The target is a plasmid stabilization protein from Hyphomicrobiales, possibly a single domain of it.

Target sequence: MIVVLTNEAKADLERIGDFIAADNPRRAETFIAELLDRCLRLAEMPQAYPLIPRYEQSGIRRRPYENYLVFYRVTQTRVEILHILNGAQDYESILFPQS

Starting antibody Fv, with the heavy and light chains each numbered sequentially: VH: EVQLVQSGAEVKKPGASVKVSCKASGYTFTSYAIYWVRQAPGQGLEWIGEINPQNGTTNFNEKFKSRATLTVDTSTSTAYLELSSLRSEDTAVYYCARSRLRNYWGQGTLVTVSS VL: DIQMTQSPSSLSASVGDRVTITCKASQNVEAAYAWFQQKPGKAPKGLIRSNLFLQSGVPSRFSGSGSGTDFTLTISSLQPEDFATYYCQQPKDDPDTFGQGTKVEIK

All structures and outcomes here come from computational prediction, and none is measured.

## Design 1

What does light Leu52Ile, in CDR-L2, do to the starting antibody?

Prediction: The modelled interaction gets stronger. Leucine lies against target Leu36, Cys39 and Leu40, whereas isoleucine keeps Leu36 and reaches Leu5 on a strand. Neighbouring light Phe53 also gains contact with target Leu5 and Leu36. The branch near isoleucine's backbone probably suits this hydrophobic patch better. This design becomes the parent, the best so far, on which further mutations are made and judged.

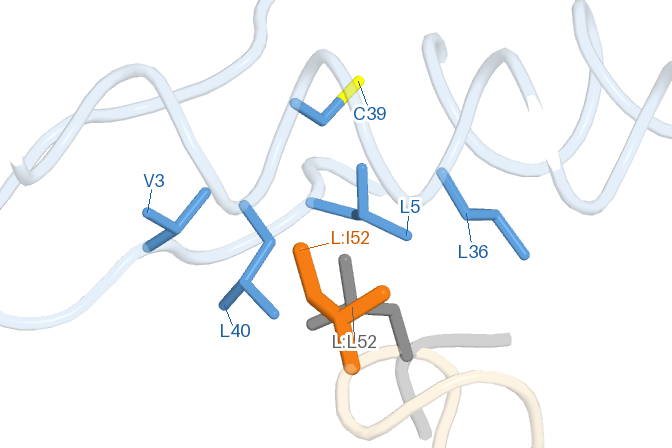
Light Leu52Ile is shown with the old side chain in gray, the new one in orange, and target Val3, Leu5, Leu36, Cys39 and Leu40 in blue. In every panel, a dashed line is a polar contact in that particular model; the text follows the consensus of the predictions, so the two can differ.

## Design 2

How does the parent respond to light Ala31Asp in CDR-L1?

Prediction: Predicted binding is much weaker. The alanine rests against target Asp37, and with aspartate the complex can no longer be modelled reliably. Placing one negative charge beside another is a likely cause. Alanine stays.

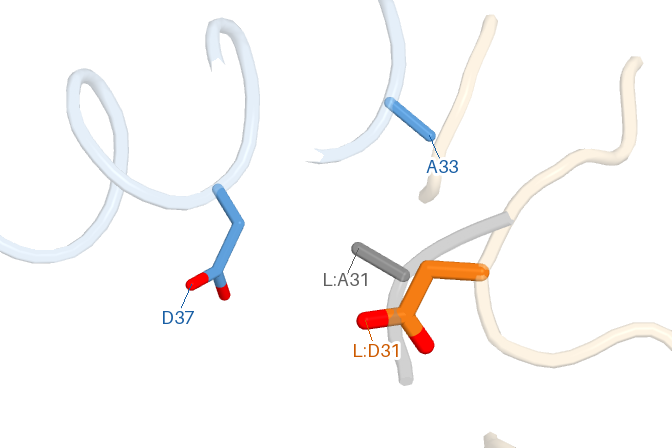
Light Ala31Asp is shown near target Ala33 and Asp37.

## Design 3

What follows from heavy Arg100Pro in CDR-H3?

Prediction: The modelled interaction weakens. Arginine contacts target Gly17 and Ala28, and its backbone hydrogen-bonds to Glu29. Proline touches these residues and Ala21 but makes no such bond. Although heavy Arg102 gains a salt bridge to target Glu29, heavy Ser99 loses its hydrogen bond there, and heavy Leu101 leaves target Leu13 and Ile32. The rigid ring may distort the loop, and the parent is kept.

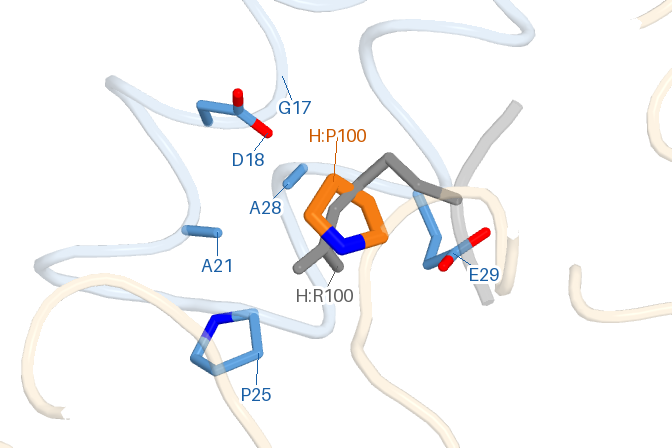
Heavy Arg100Pro is shown with target Gly17, Ala21, Ala28 and Glu29.

## Design 4

What is the effect of heavy Leu101Asn, also in CDR-H3?

Prediction: Predicted binding is weaker. Leucine nestles among target Leu13, Glu14 and Ile32, while asparagine only grazes Glu14. Hydrogen bonds from heavy Tyr32 to target Asp18 and from heavy Ser99 to target Glu29 also disappear. A polar amide seems a poor substitute on this largely hydrophobic surface, so leucine remains.

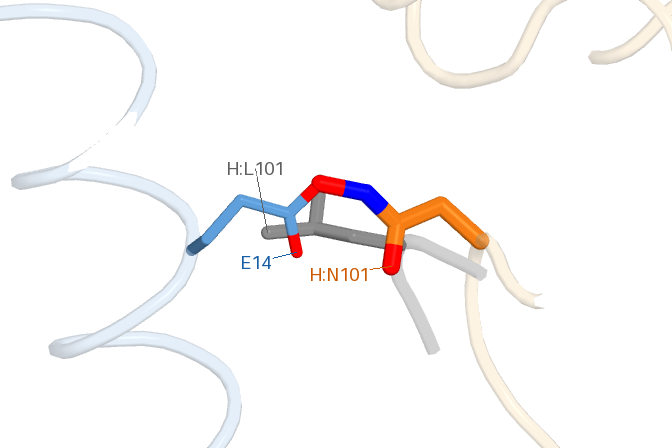
Heavy Leu101Asn is shown beside target Glu14, with the parent overlaid on the new pose.

## Design 5

How does heavy Arg102Gly, further along CDR-H3, fare?

Prediction: The modelled interaction gets far weaker. Arginine lies against target Glu14 and forms a salt bridge with it, and the glycine design has no dependable pose. Losing the charge pair probably matters, and glycine may also loosen the loop. The mutation is dropped.

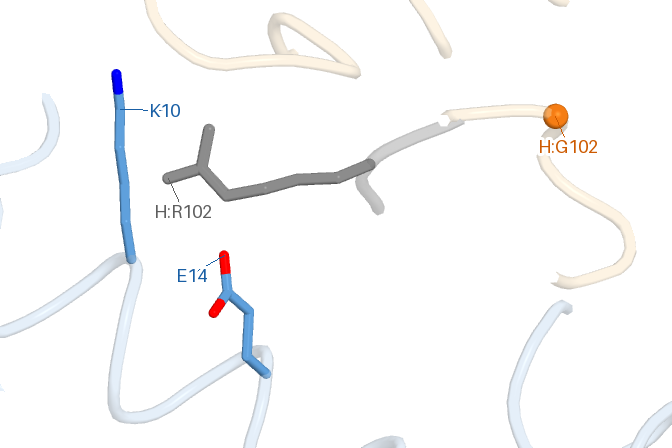
Heavy Arg102Gly is shown on the parent's pose, near target Lys10 and Glu14.

## Design 6

What happens with heavy Glu50Arg in CDR-H2?

Prediction: Predicted binding is much stronger. Glutamate forms a salt bridge with target Arg26, whereas the new arginine lies against Arg26 despite their like charges. The salt bridge from light Asp96 to target Arg26 goes too. In exchange, heavy Tyr35 hydrogen-bonds to target Arg26 and Glu29 and presses against Glu29.

Charge pairing alone would suggest the opposite result. Arginines can stack their flat ends, and the new Tyr35 contacts may outweigh the lost bridges. This design is the new parent.

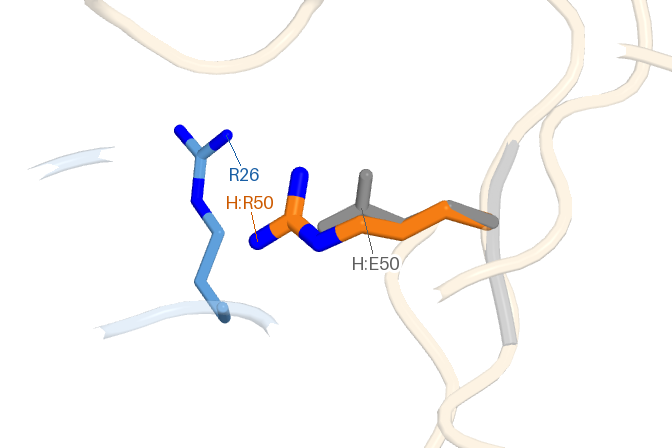
Heavy Glu50Arg is shown beside target Arg26, with the previous parent overlaid on the new pose.

## Design 7

What does heavy Arg50Ala do at the same position?

Prediction: The modelled interaction becomes much weaker. Alanine gives up the contact with target Arg26 and finds no lasting replacement. Heavy Tyr35 loses its bond to Arg26, and heavy Gln54 its bond to the backbone of target Ala21. Light Asp96 regains its salt bridge and light Glu30 forms one with target Arg38, but these do not compensate. The benefit of heavy Arg50 thus appears to go beyond removing the glutamate, and it stays.

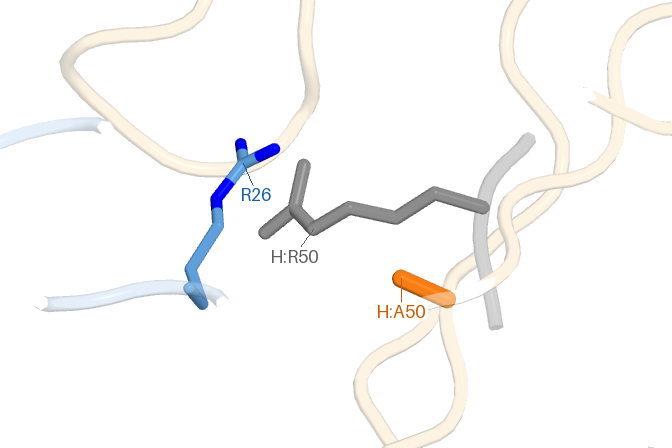
Heavy Arg50Ala is shown beside target Arg26.

## Design 8

How does light Phe53Leu, in CDR-L2, compare with the parent?

Prediction: Predicted binding is far weaker. Phenylalanine covers target Leu5 and Lys10, while leucine merely brushes Lys10. Light Ile52 adds a contact with target Leu40, which is not enough. A broad aromatic face probably fits along the lysine's hydrocarbon stem better than a smaller branched group. Phenylalanine is retained.

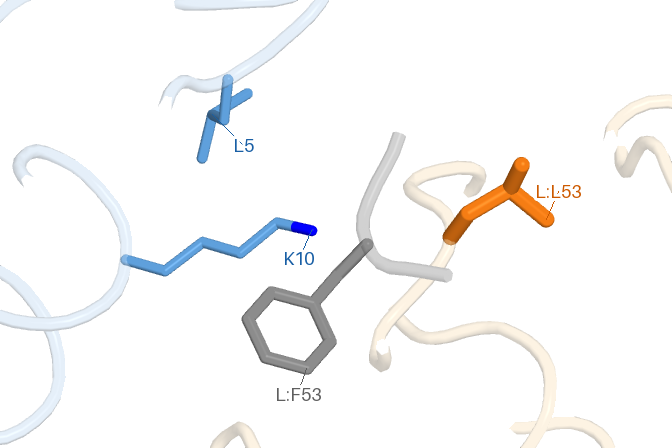
Light Phe53Leu is shown with target Leu5 and Lys10.

## Design 9

What comes of light Ile52Ser?

Prediction: The modelled interaction gets much weaker. In this parent, isoleucine sits against target Val3, Leu5 and Leu36, but serine has only a faint contact with Leu40. The antibody shifts, and heavy Tyr35 loses its hold on target Arg26 and Glu29. A small polar group presumably cannot anchor this hydrophobic patch, so the parent stands.

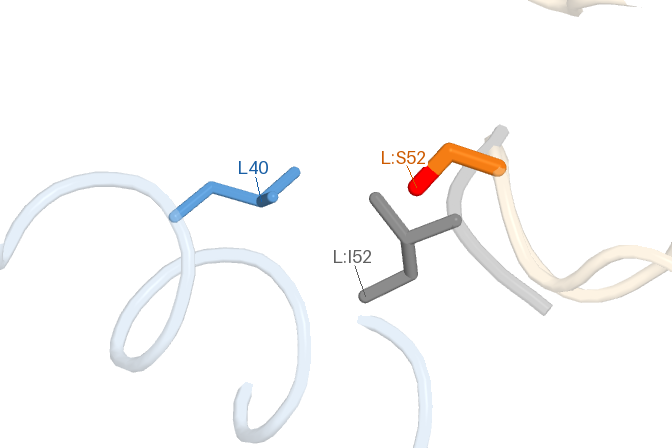
Light Ile52Ser is shown near target Leu40, with the parent overlaid on the new pose.

## Design 10

What does heavy Arg100Pro do now that heavy Arg50 is present?

Prediction: Predicted binding is again weaker. Here heavy Arg100 forms a salt bridge with target Asp18, hydrogen-bonds to the backbone of Gly17, and lies along Gly17, Ala28, Glu29 and Ile32. Proline keeps only Glu29. The pose moves, and heavy Tyr35 loses its hydrogen bonds to the target. In both parents, a long, flexible side chain seems to serve this loop better than a rigid ring. Arginine stays.

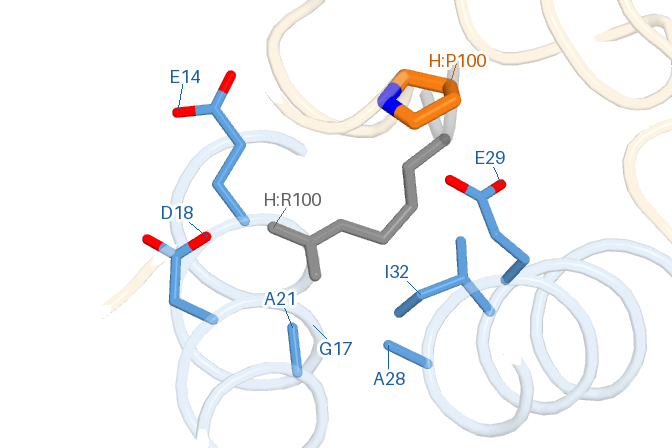
Heavy Arg100Pro is shown with target Gly17, Asp18, Ala28, Glu29 and Ile32.

## Design 11

How does the parent respond to light Phe53Trp?

Prediction: Predicted binding is about the same. Tryptophan keeps the contacts with target Leu5 and Lys10 and extends to Leu13 and Glu14. However, heavy Arg100 leaves target Ile32, and light Arg49 leaves target Leu36. The larger ring appears to be accommodated, with gains and losses perhaps cancelling. The parent keeps phenylalanine.

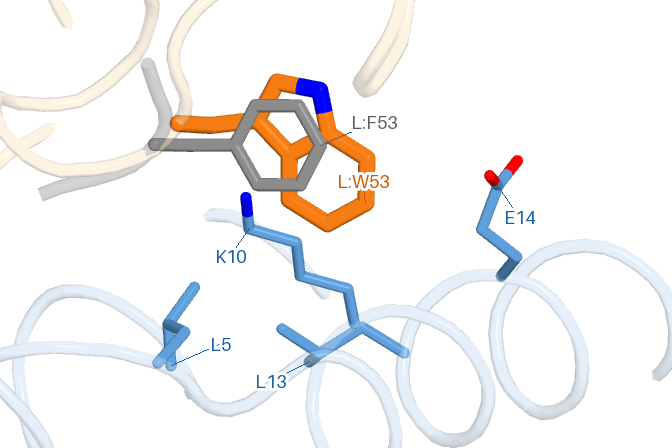
Light Phe53Trp is shown with target Leu5, Lys10, Leu13 and Glu14.

## Design 12

What is the effect of light Phe53Asp?

Prediction: The modelled interaction is far weaker. Aspartate might seem a natural partner for target Lys10, but it hardly reaches that residue and loses Leu5. Heavy Tyr35 also loses its bond to target Arg26, and heavy Gln54 its bonds to the backbone of target Ala21 and Ala22. Taken with leucine and tryptophan, this suggests that an aromatic surface matters more here than an opposite charge. The mutation is discarded.

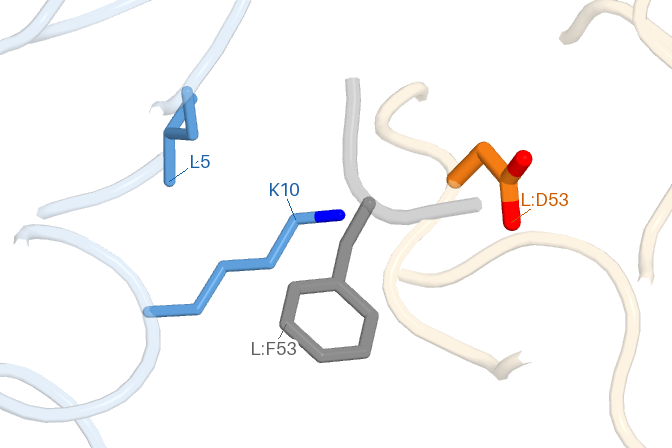
Light Phe53Asp is shown with target Leu5 and Lys10.

## Design 13

What follows from heavy Leu101Trp?

Prediction: Predicted binding is much weaker. Like leucine, tryptophan contacts target Leu13, Glu14 and Ile32, but it trades Leu36 for Gly17. Further away, heavy Tyr35 loses its bond to target Arg26, and heavy Gln54 lets go of target Ala21 and Pro25. The bulky ring may push the antibody out of register. Since asparagine also weakens the predicted interaction, the site seems to need both hydrophobicity and moderate size. Leucine stays.

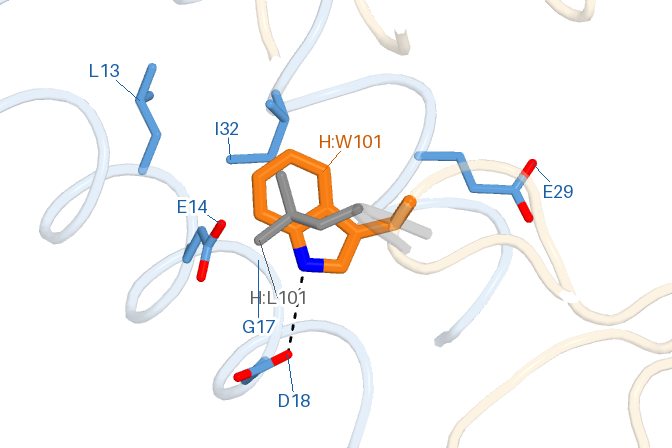
Heavy Leu101Trp is shown among target Leu13, Glu14, Gly17 and Ile32, with the parent overlaid on the new pose.

## Design 14

What happens with heavy Ser31Asn in CDR-H1?

Prediction: The modelled interaction gets stronger. Serine only skims target Ala21 and Pro25, while the longer asparagine settles against Ala21 near the end of a helix. This closer fit may account for the gain, although heavy Tyr32 loses its hydrogen bond to target Asp18. The design becomes the parent.

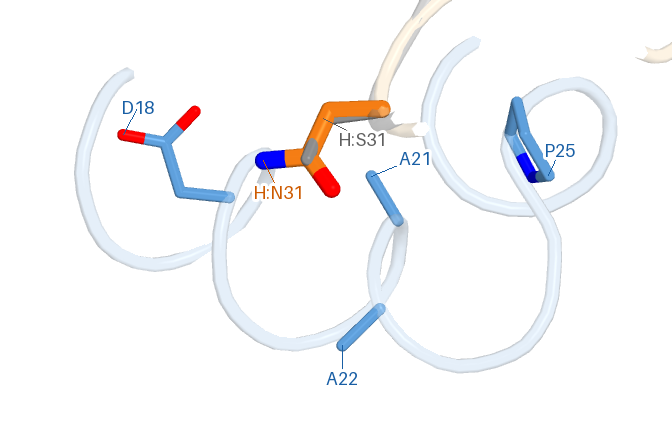
Heavy Ser31Asn is shown with target Asp18, Ala21, Ala22 and Pro25.

## Design 15

How does light Pro91Tyr, in CDR-L3, fare?

Prediction: Predicted binding is far weaker. Both residues hydrogen-bond to target Arg26 through their backbone, and tyrosine adds contact with Glu29. Yet heavy Tyr35 loses its bond to Arg26 and its close fit against Glu29. Heavy Arg102 pairs with Glu29 but also comes near the like charge of Arg26. The added ring probably crowds an arrangement that proline leaves room for, and proline is kept.

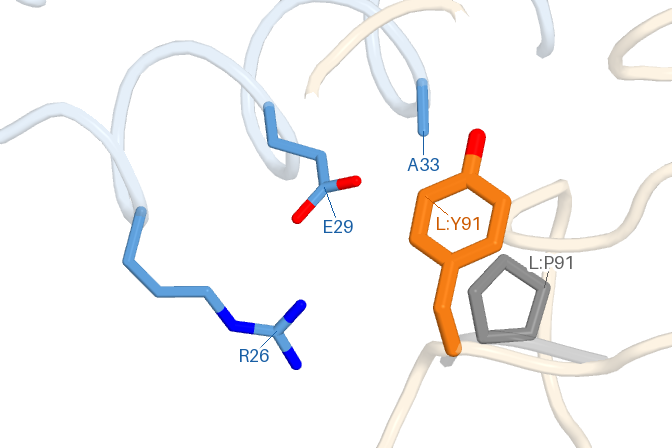
Light Pro91Tyr is shown with target Arg26, Glu29 and Ala33.

## Design 16

What does heavy Ala33Thr do in CDR-H1?

Prediction: The modelled interaction is essentially unchanged. Alanine lies at the fringe of target Pro25 and Glu29, and threonine forms a hydrogen bond to Glu29. The bond brings no clear gain, perhaps because it replaces similar bonds to water. The parent keeps alanine.

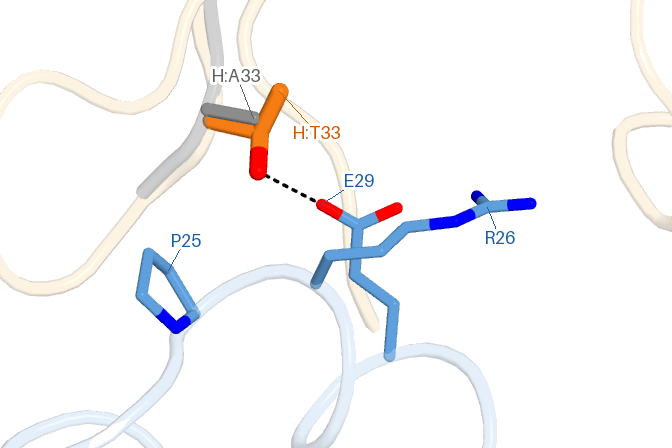
Heavy Ala33Thr is shown with target Pro25, Arg26 and Glu29.

## Design 17

What comes of heavy Tyr32Ser, next door in CDR-H1?

Prediction: Predicted binding is much weaker. Tyrosine makes only light contact with target Asp18 and Pro25, and serine still grazes Pro25, so direct contacts explain little. However, heavy Arg100 comes away from target Ala28, Glu29 and Ile32, which suggests that the ring braces CDR-H3. Tyrosine stays.

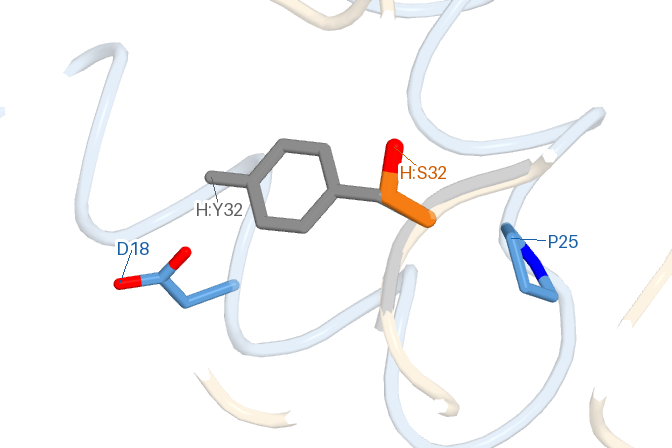
Heavy Tyr32Ser is shown with target Asp18 and Pro25.

## Design 18

How does light Phe53Leu compare with a parent that carries heavy Asn31?

Prediction: The modelled interaction weakens. Both side chains rest against target Lys10, so the contacts do not explain the difference. The result does agree with the earlier preference for an aromatic ring, and the parent is kept.

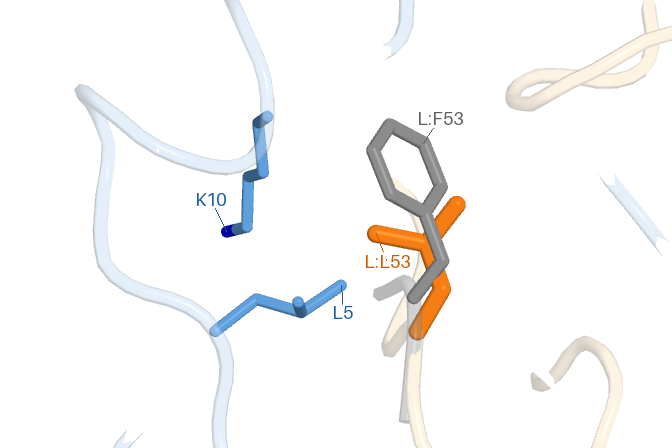
Light Phe53Leu is shown near target Leu5 and Lys10.

## The best design

Design 14 is the best overall, carrying light Leu52Ile, heavy Glu50Arg and heavy Ser31Asn. Its predicted binding is much stronger than that of the starting antibody, and its interface is modelled with confidence.

Final sequence: VH: EVQLVQSGAEVKKPGASVKVSCKASGYTFTNYAIYWVRQAPGQGLEWIGRINPQNGTTNFNEKFKSRATLTVDTSTSTAYLELSSLRSEDTAVYYCARSRLRNYWGQGTLVTVSS VL: DIQMTQSPSSLSASVGDRVTITCKASQNVEAAYAWFQQKPGKAPKGLIRSNIFLQSGVPSRFSGSGSGTDFTLTISSLQPEDFATYYCQQPKDDPDTFGQGTKVEIK

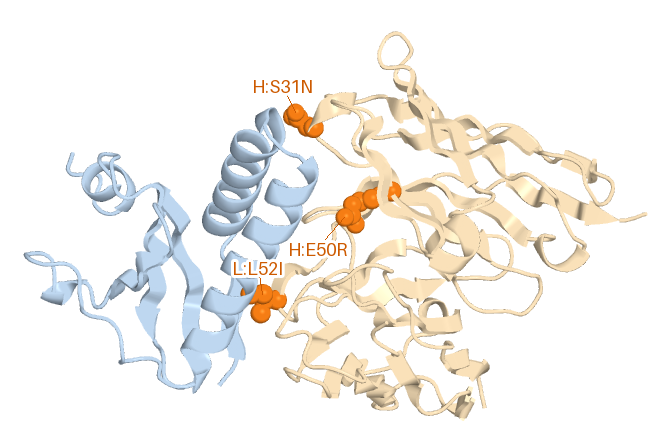
The final complex is shown with the target in pale blue, the antibody in pale orange, and the side chains that differ from the start as orange spheres.

## What the target wants

The predictions favor well-fitted hydrophobic side chains on the target's nonpolar surface: isoleucine at light 52 for target Val3, Leu5 and Leu36, an aromatic ring at light 53 for target Lys10, and leucine at heavy 101 for target Leu13 and Ile32. They favor arginines at heavy 100 and 102, which pair with target Asp18 and Glu14.

Around target Arg26 and Glu29, the preferred arrangement has heavy Arg50 alongside hydrogen bonds from heavy Tyr35 and the backbone of light Pro91. Heavy Asn31 fits against target Ala21, and heavy Tyr32 appears to support CDR-H3.

The predictions disfavor an acid at light 31 facing target Asp37, small or polar replacements at the hydrophobic anchors, proline at heavy 100, and large rings at heavy 101 or light 91. They also disfavor trimming heavy Tyr32, Arg50 or Arg102. An extra contact or salt bridge does not by itself improve predicted binding, so each mutation is best judged by what it does across the whole interface.